The target is a DUF4332 domain-containing protein, or possibly one domain of it, from a candidate division KSB1 bacterium. The binder is a nanobody, with three variable loops (CDR1 to CDR3) on a supporting framework.

Target sequence: MIMSKEPYHELINLGLGKRYAELLKATGVASVPELAERHPENLHLCLVVTNEEKKLVRKLPTLSKVAAWVEQARNSLTA

Starting nanobody: QVQLQESGGGLVQAGGSLRLSCAASGNISRIAITGWYRQAPGKERELVASITSSGGTYYADSVKGRFTISRDNAKNTVYLQMNSLKPEDTAVYYCAALVPVGSTSNTLGPGDPLYWGQGTQVTVSS

In silico complex, binder last:
């Protein structure tokens, strides 16, 4: 169980960048544990809907990039 | 529960057009977004276009200006009109629909069910 209470700082530390971390936060993913629990395809469509509403990024991440983020998060928790 | 049926794929010459259909049945009133994905052999699956229940649309850069997504609510069908097709558009195209969990208007979550069609092949010959 991850005890961190600084959600979006964790995502920036994974190297996602500020805009993508803000997009993830807007979808309800603000921490590494929350990211690790997601299914990439479901998360990707959530990002699409959220960005359509909020216009937080000019270029949406690809599905493969989202999958890599989820895998990074999962690996971070098992280390 | 949602079932999705794709149709409209096939073989077409470069420069040609196809229209894909994604007919939805079952508990379709809850679909929040329908998307078209594609996957070519040896490549990663990518989102091509999507349409939200409110009508907002998204297109991948590689297809902007050539592809148009639309919805016919009377037929519960989402269409992908593909014009000016190129050999690099060759792929299996999948329809996917994201449905929020539960009857409340809970927002889209990563755990919400994602339903997929079985895919339809599009082959663009040079």
């Amino acid at each position: 169980m991850i005890m961190s209470k600084e959600p979006y700082h964790e995502l920036i530390n994974l190297g996602l960048g500020k805009r993508y971390a803000e997009l993830l936060k807007a979808t309800g993913v603000a921490s590494v544990p929350e990211l690790a629990e997601r299914h990439p395809e479901n998360l990707h469509l959530c990002l699409v809907v959220t960005n359509e509403e909020k216009k937080l990024v000019r270029k949406l991440p690809t599905l493969s990039k989202v999958a890599a983020w989820v895998e990074q998060a999962r690996n971070s928790l098992t280390a | 529960q949602v079932q999705l049926q794709e149709s409209g794929g096939g073989l077409v010459q470069a420069g040609g057009s196809l229209r894909l259909s994604c007919a939805a049945s079952g508990n379709i009133s809850r679909i929040a977004i329908t998307g078209w994905y594609r996957q070519a052999p040896g490549k990663e699956r990518e989102l091509v276009a999507s349409i939200t229940s409110s009508g907002g649309t998204y297109y991948a850069d590689s297809v902007k200006g050539r592809f148009t997504i639309s919805r016919d609510n009377a037929k519960n069908t989402v269409y992908l009109q593909m014009n000016s097709l190129k050999p690099e558009d060759t792929a299996v195209y999948y329809c996917a629909a994201l449905v929020p969990v539960g009857s409340t208007s809970n927002t889209l979550g990563p755990g919400d069910p994602l339903y997929w069609g079985q895919g339809t092949q599009v082959t663009v010959s040079s």

The site centers on the target's helical stretch from Glu41 to Lys54, where greasy side chains lie between polar ones, and extends to neighboring loops and helices. All structures and outcomes here are computed predictions, and none has been measured. Residues are numbered sequentially along each chain, not by an antibody scheme. Every replacement is in the nanobody, and each variant is compared with the parent sequence, the best design so far.

What happens on changing leucine 98 to glycine? This CDR3 leucine rests against the target's Leu45 and Cys46.

Result: The replacement is expected to help, and it enters the parent sequence. Gly98 keeps no lasting contact with the target, so the gain may come from relieving crowding or letting the loop settle differently.

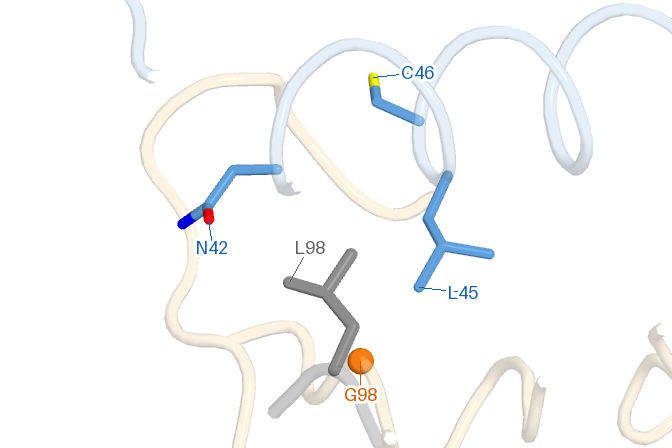
Leucine 98 to glycine near target Asn42, Leu45 and Cys46, with the old side chain gray, the new one orange and target residues blue. Only one of the repeated predictions is pictured each time, with dashes for its possible hydrogen bonds; the text goes by what most predictions agree on, which may be fewer bonds.

How does the nanobody respond to glycine 109 to arginine together with proline 110 to glutamate? In CDR3, Gly109 grazes target Cys46, while Pro110 lies against target Thr27, Val29, Arg38 and Cys46.

Result: The pair is predicted to be very harmful, and no reliable binding arrangement emerges. Two long, charged side chains may be hard to accommodate here, but neither can be blamed individually.

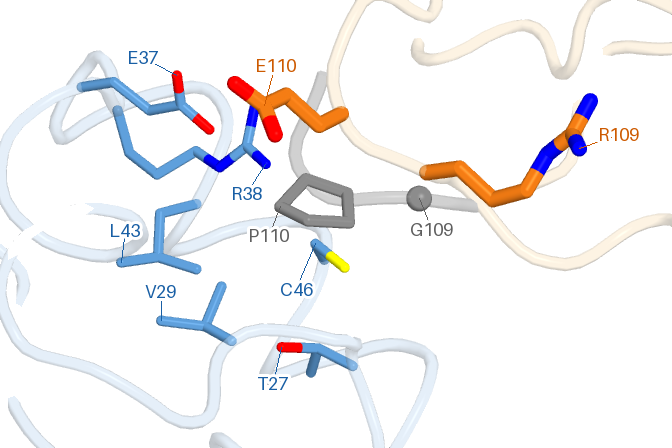
Glycine 109 to arginine and proline 110 to glutamate, overlaid on the earlier design's pose near target Thr27, Val29, Arg38 and Cys46.

What about proline 110 to tryptophan alone, at that same contact with target Thr27, Val29, Arg38 and Cys46?

Result: This is expected to hurt badly. The variant cannot be placed on the target with confidence, probably because tryptophan's double ring needs more room than the compact proline occupies.

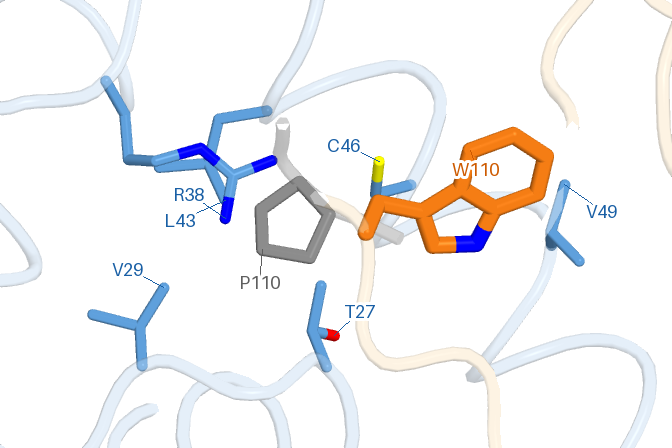
Proline 110 to tryptophan among target Thr27, Val29, Arg38 and Cys46.

What does leucine 114 to valine do? Leu114, in CDR3, touches the target's Glu41, Asn42 and Leu45.

Result: The prediction is that it helps greatly, and Val114 is carried forward. Valine still meets target Asn42 and Leu45 but leaves Glu41, which now forms a salt bridge with the nanobody's Arg45. The shorter side chain plausibly keeps the useful packing while crowding the acidic group less.

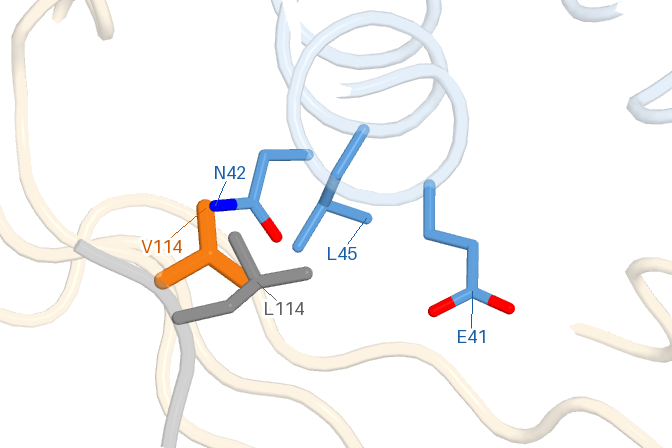
Leucine 114 to valine beside target Glu41, Asn42 and Leu45.

Suppose serine 50 to glutamate is combined with alanine 97 to phenylalanine? Ser50 in CDR2 brushes target Val48, and Ala97 in CDR3 brushes target Leu45.

Result: Together they are predicted to do great harm, leaving no trustworthy model of the complex. A charge beside a greasy surface or a ring in a cramped space could each be responsible.

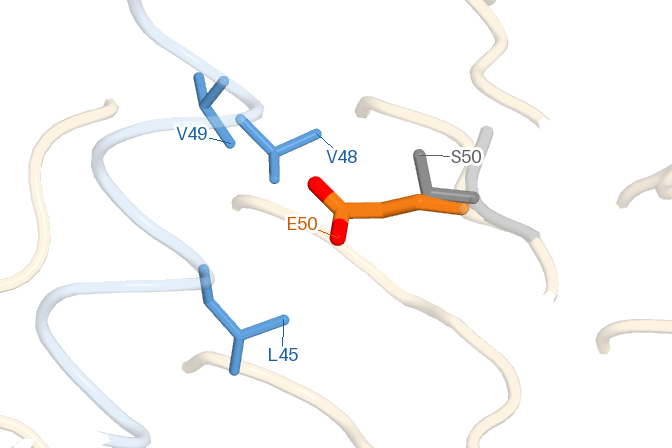
Serine 50 to glutamate near target Leu45, Val48 and Val49.

And serine 50 to glycine by itself, given the serine's light touch on target Val48?

Result: It is expected to hurt. Gly50 has no steady hold on the target, and the nanobody's Trp116 loses a hydrogen bond to target Asn42. Serine may support the shape of the binding face more than its faint contact suggests.

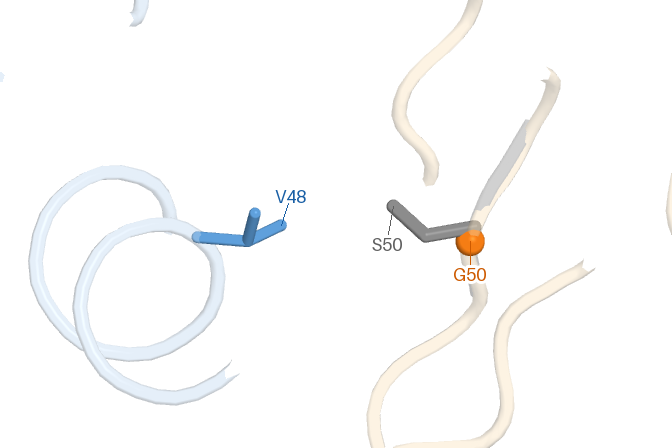
Serine 50 to glycine beside target Val48.

What follows from threonine 57 to serine plus alanine 96 to glycine? Thr57 in CDR2 only just reaches target Glu52, as Ala96 at the base of CDR3 does target Leu45.

Result: The combination is expected to hurt severely, and the binding position becomes uncertain. Such marginal contacts do not explain this. Each replacement removes a methyl group, and either might loosen the nanobody's own structure.

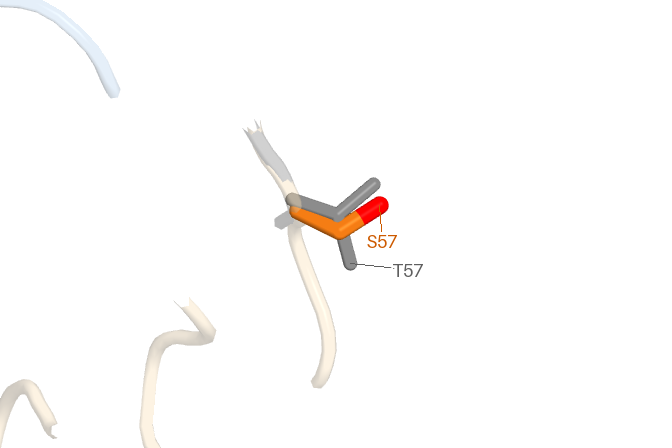
Threonine 57 to serine, overlaid on the earlier design's pose, with no target residue close enough to draw.

How does glycine 109 to alanine fare? In the current parent, the glycine skims target Thr27 and Cys46.

Result: It is predicted to be harmless but no improvement, so the parent stands. Ala109 lightly touches target Cys46, and the nanobody's Thr107 loses a hydrogen bond to target Glu53. There seems to be room for a methyl group, with little to gain from it.

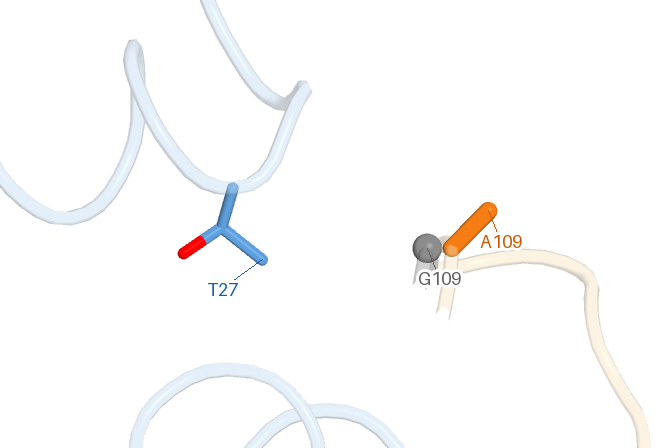
Glycine 109 to alanine near target Thr27.

What is the effect of proline 110 to threonine? The proline now sits against target Thr27, Gly28, Val29 and Arg38.

Result: Little change is expected, and proline stays. Thr110 retains the contacts with target Thr27 and Arg38, while the nanobody's Arg45 salt bridge and Thr107 hydrogen bond disappear. Set beside the tryptophan variant, this suggests that compact size matters more than the proline ring itself.

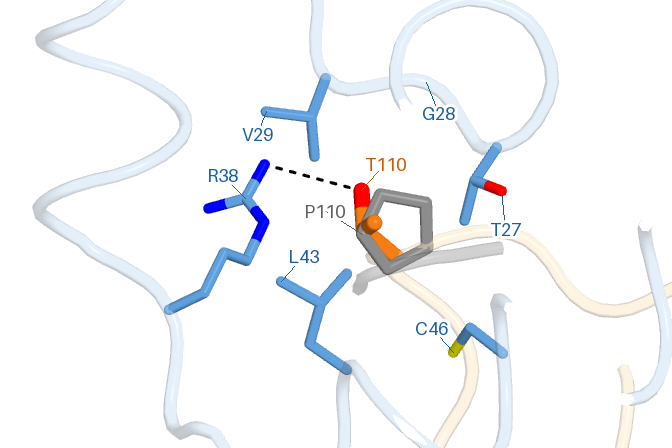
Proline 110 to threonine among target Thr27, Gly28, Val29 and Arg38.

What comes of glycine 56 to arginine, where CDR2 makes only glancing contact with target Glu52?

Result: The replacement is predicted to be neutral and is not kept. Arg56 hydrogen-bonds to the backbone of target Glu52 but brings its positive charge close to target Lys55, and the nanobody's Thr107 again loses its bond to target Glu53. Gains and costs may cancel.

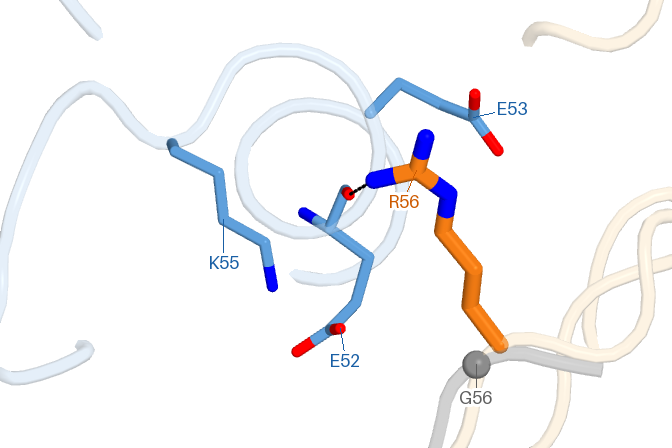
Glycine 56 to arginine near target Glu52, Glu53 and Lys55.

How about isoleucine 33 to phenylalanine with alanine 96 to phenylalanine? Ile33 in CDR1 covers target Leu45, Val48 and Val49, and Ala96 just reaches Leu45.

Result: Predicted to be highly harmful, this pair yields no dependable docked structure. Phenylalanine suits a greasy patch chemically, but one or both rings may be too large for the space.

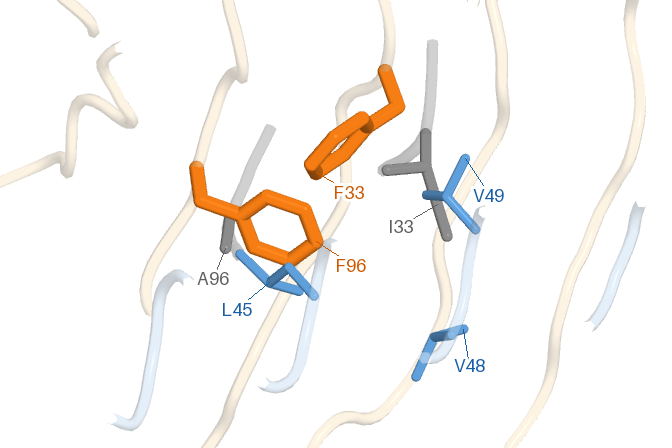
Isoleucine 33 to phenylalanine and alanine 96 to phenylalanine near target Leu45, Val48 and Val49.

What if alanine 32 to isoleucine accompanies tyrosine 58 to tryptophan? Ala32 in CDR1 grazes target Val49, and Tyr58 in CDR2 leans on target Leu60.

Result: The pair is predicted to be helpful, and both join the parent sequence. Ile32 packs against target Val49, and Trp58 keeps the Leu60 contact. The nanobody's Thr107 trades its hydrogen bond for packing against target Thr50 and Glu53, while its Arg45 salt bridge and the contact between its Pro110 and target Val29 are lost. Fuller coverage of greasy surface is a likely reason, though the credit cannot be divided.

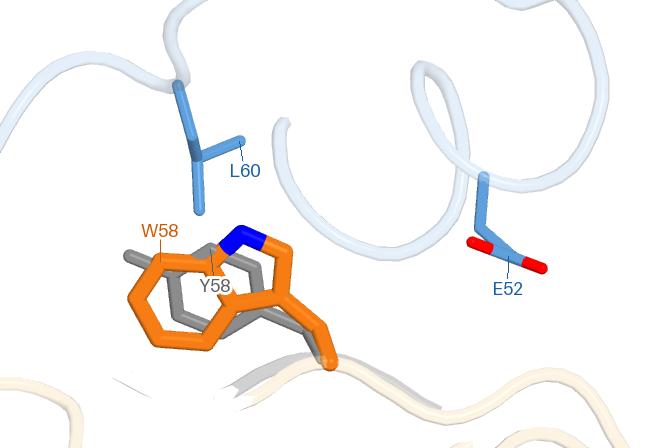
Tyrosine 58 to tryptophan near target Glu52 and Leu60.

Where does glycine 109 to tyrosine lead? At this stage the glycine is in faint contact with target Thr27 and Arg38.

Result: Tyrosine is expected to hurt. It only skims target Thr27 and Cys46. The nanobody regains the Arg45 salt bridge and adds packing through Leu108 and Pro110, but Ile32 leaves target Val49 and Thr107 leaves target Thr50 and Glu53. Unlike alanine, the bulky ring apparently rearranges the interface at a net cost.

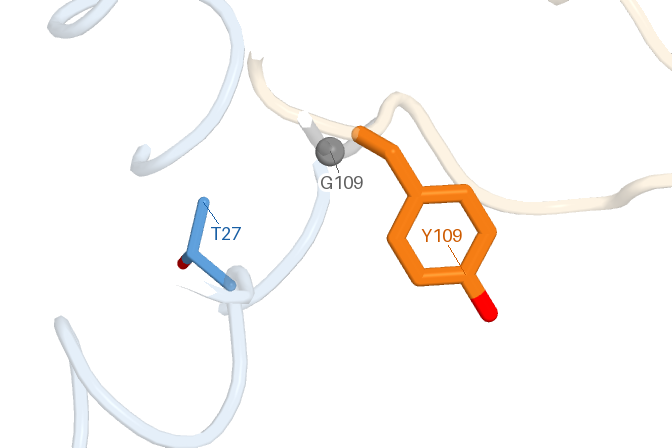
Glycine 109 to tyrosine near target Thr27.

What does isoleucine 33 to leucine mean for the packing on target Leu45, Val48 and Val49?

Result: The replacement is predicted to be harmful. Leu33 touches the same residues, and the nanobody's Tyr37 gains contact with target Leu45, so the contacts offer no explanation. Isoleucine branches closer to the backbone, which may fit better or steady the strand.

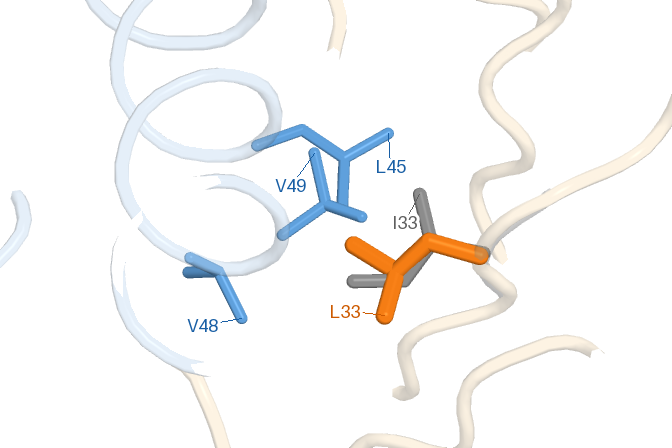
Isoleucine 33 to leucine against target Leu45, Val48 and Val49.

And if isoleucine 32 to tyrosine is made along with isoleucine 33 to leucine? Both isoleucines touch target Val49, and Ile33 also meets Leu45 and Val48.

Result: This is expected to hurt a great deal. Both positions keep their partners and the nanobody's Tyr37 again reaches target Leu45, but its Thr107 loses packing with target Glu53. Since Leu33 alone costs less, Tyr32 seems to add harm, perhaps through its bulk.

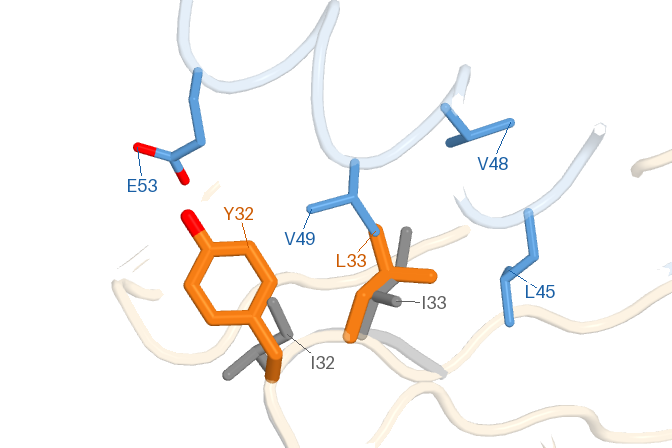
Isoleucine 32 to tyrosine and isoleucine 33 to leucine near target Leu45, Val48, Val49 and Glu53.

What happens with valine 114 to proline, where the valine nestles against target Asn42 and Leu45?

Result: Proline is predicted to be very harmful. It touches the same residues, but the nanobody shifts on the target. Its Thr107 parts from target Thr50 and Glu53, and its Leu108 from target Cys46. Although similar to valine in size, proline restricts the backbone and probably reshapes CDR3.

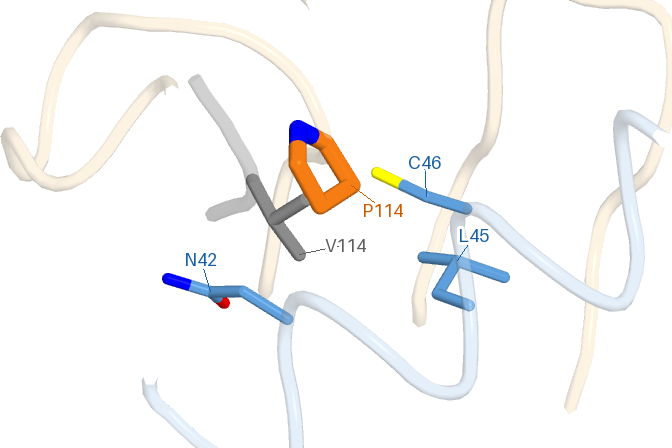
Valine 114 to proline beside target Asn42, Leu45 and Cys46.

The best design overall combines alanine 32 to isoleucine, tyrosine 58 to tryptophan, leucine 98 to glycine and leucine 114 to valine. It is predicted to bind much better than the starting nanobody, with a confidently modelled interface.

Final nanobody: QVQLQESGGGLVQAGGSLRLSCAASGNISRIIITGWYRQAPGKERELVASITSSGGTWYADSVKGRFTISRDNAKNTVYLQMNSLKPEDTAVYYCAAGVPVGSTSNTLGPGDPVYWGQGTQVTVSS

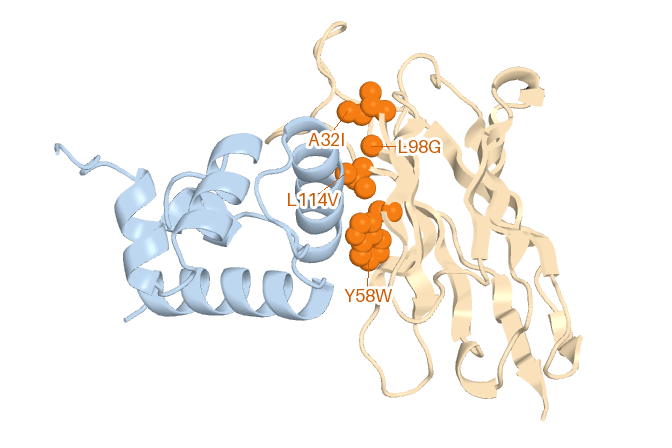
The final complex, with the target pale blue, the nanobody pale orange and side chains that differ from the start as orange spheres.

The predictions favor a binder that covers the target's Leu45, Cys46, Val48 and Val49 with moderately sized greasy side chains: Ile32, Ile33, Leu108 and Val114. Around this center, the nanobody's Trp58 meets target Leu60, Thr107 meets target Thr50 and Glu53, and Pro110 meets target Gly28. The framework contributes too, with Leu47 against target His44 and Val48, and hydrogen bonds from Tyr37 to target His44 and from Trp116 to target Asn42.

They also favor small residues at several nanobody positions: glycine at 98, serine at 50, glycine or alanine at 109, and proline or threonine at 110. They disfavor large rings at 109 and 110, leucine at 33, glycine at 50, proline at 114 and probably tyrosine at 32. Changes at 57, 96 and 97 deserve caution, though they appear only in pairs. Overall, a close fit on the greasy helix seems to count for more than any single salt bridge or added hydrogen bond.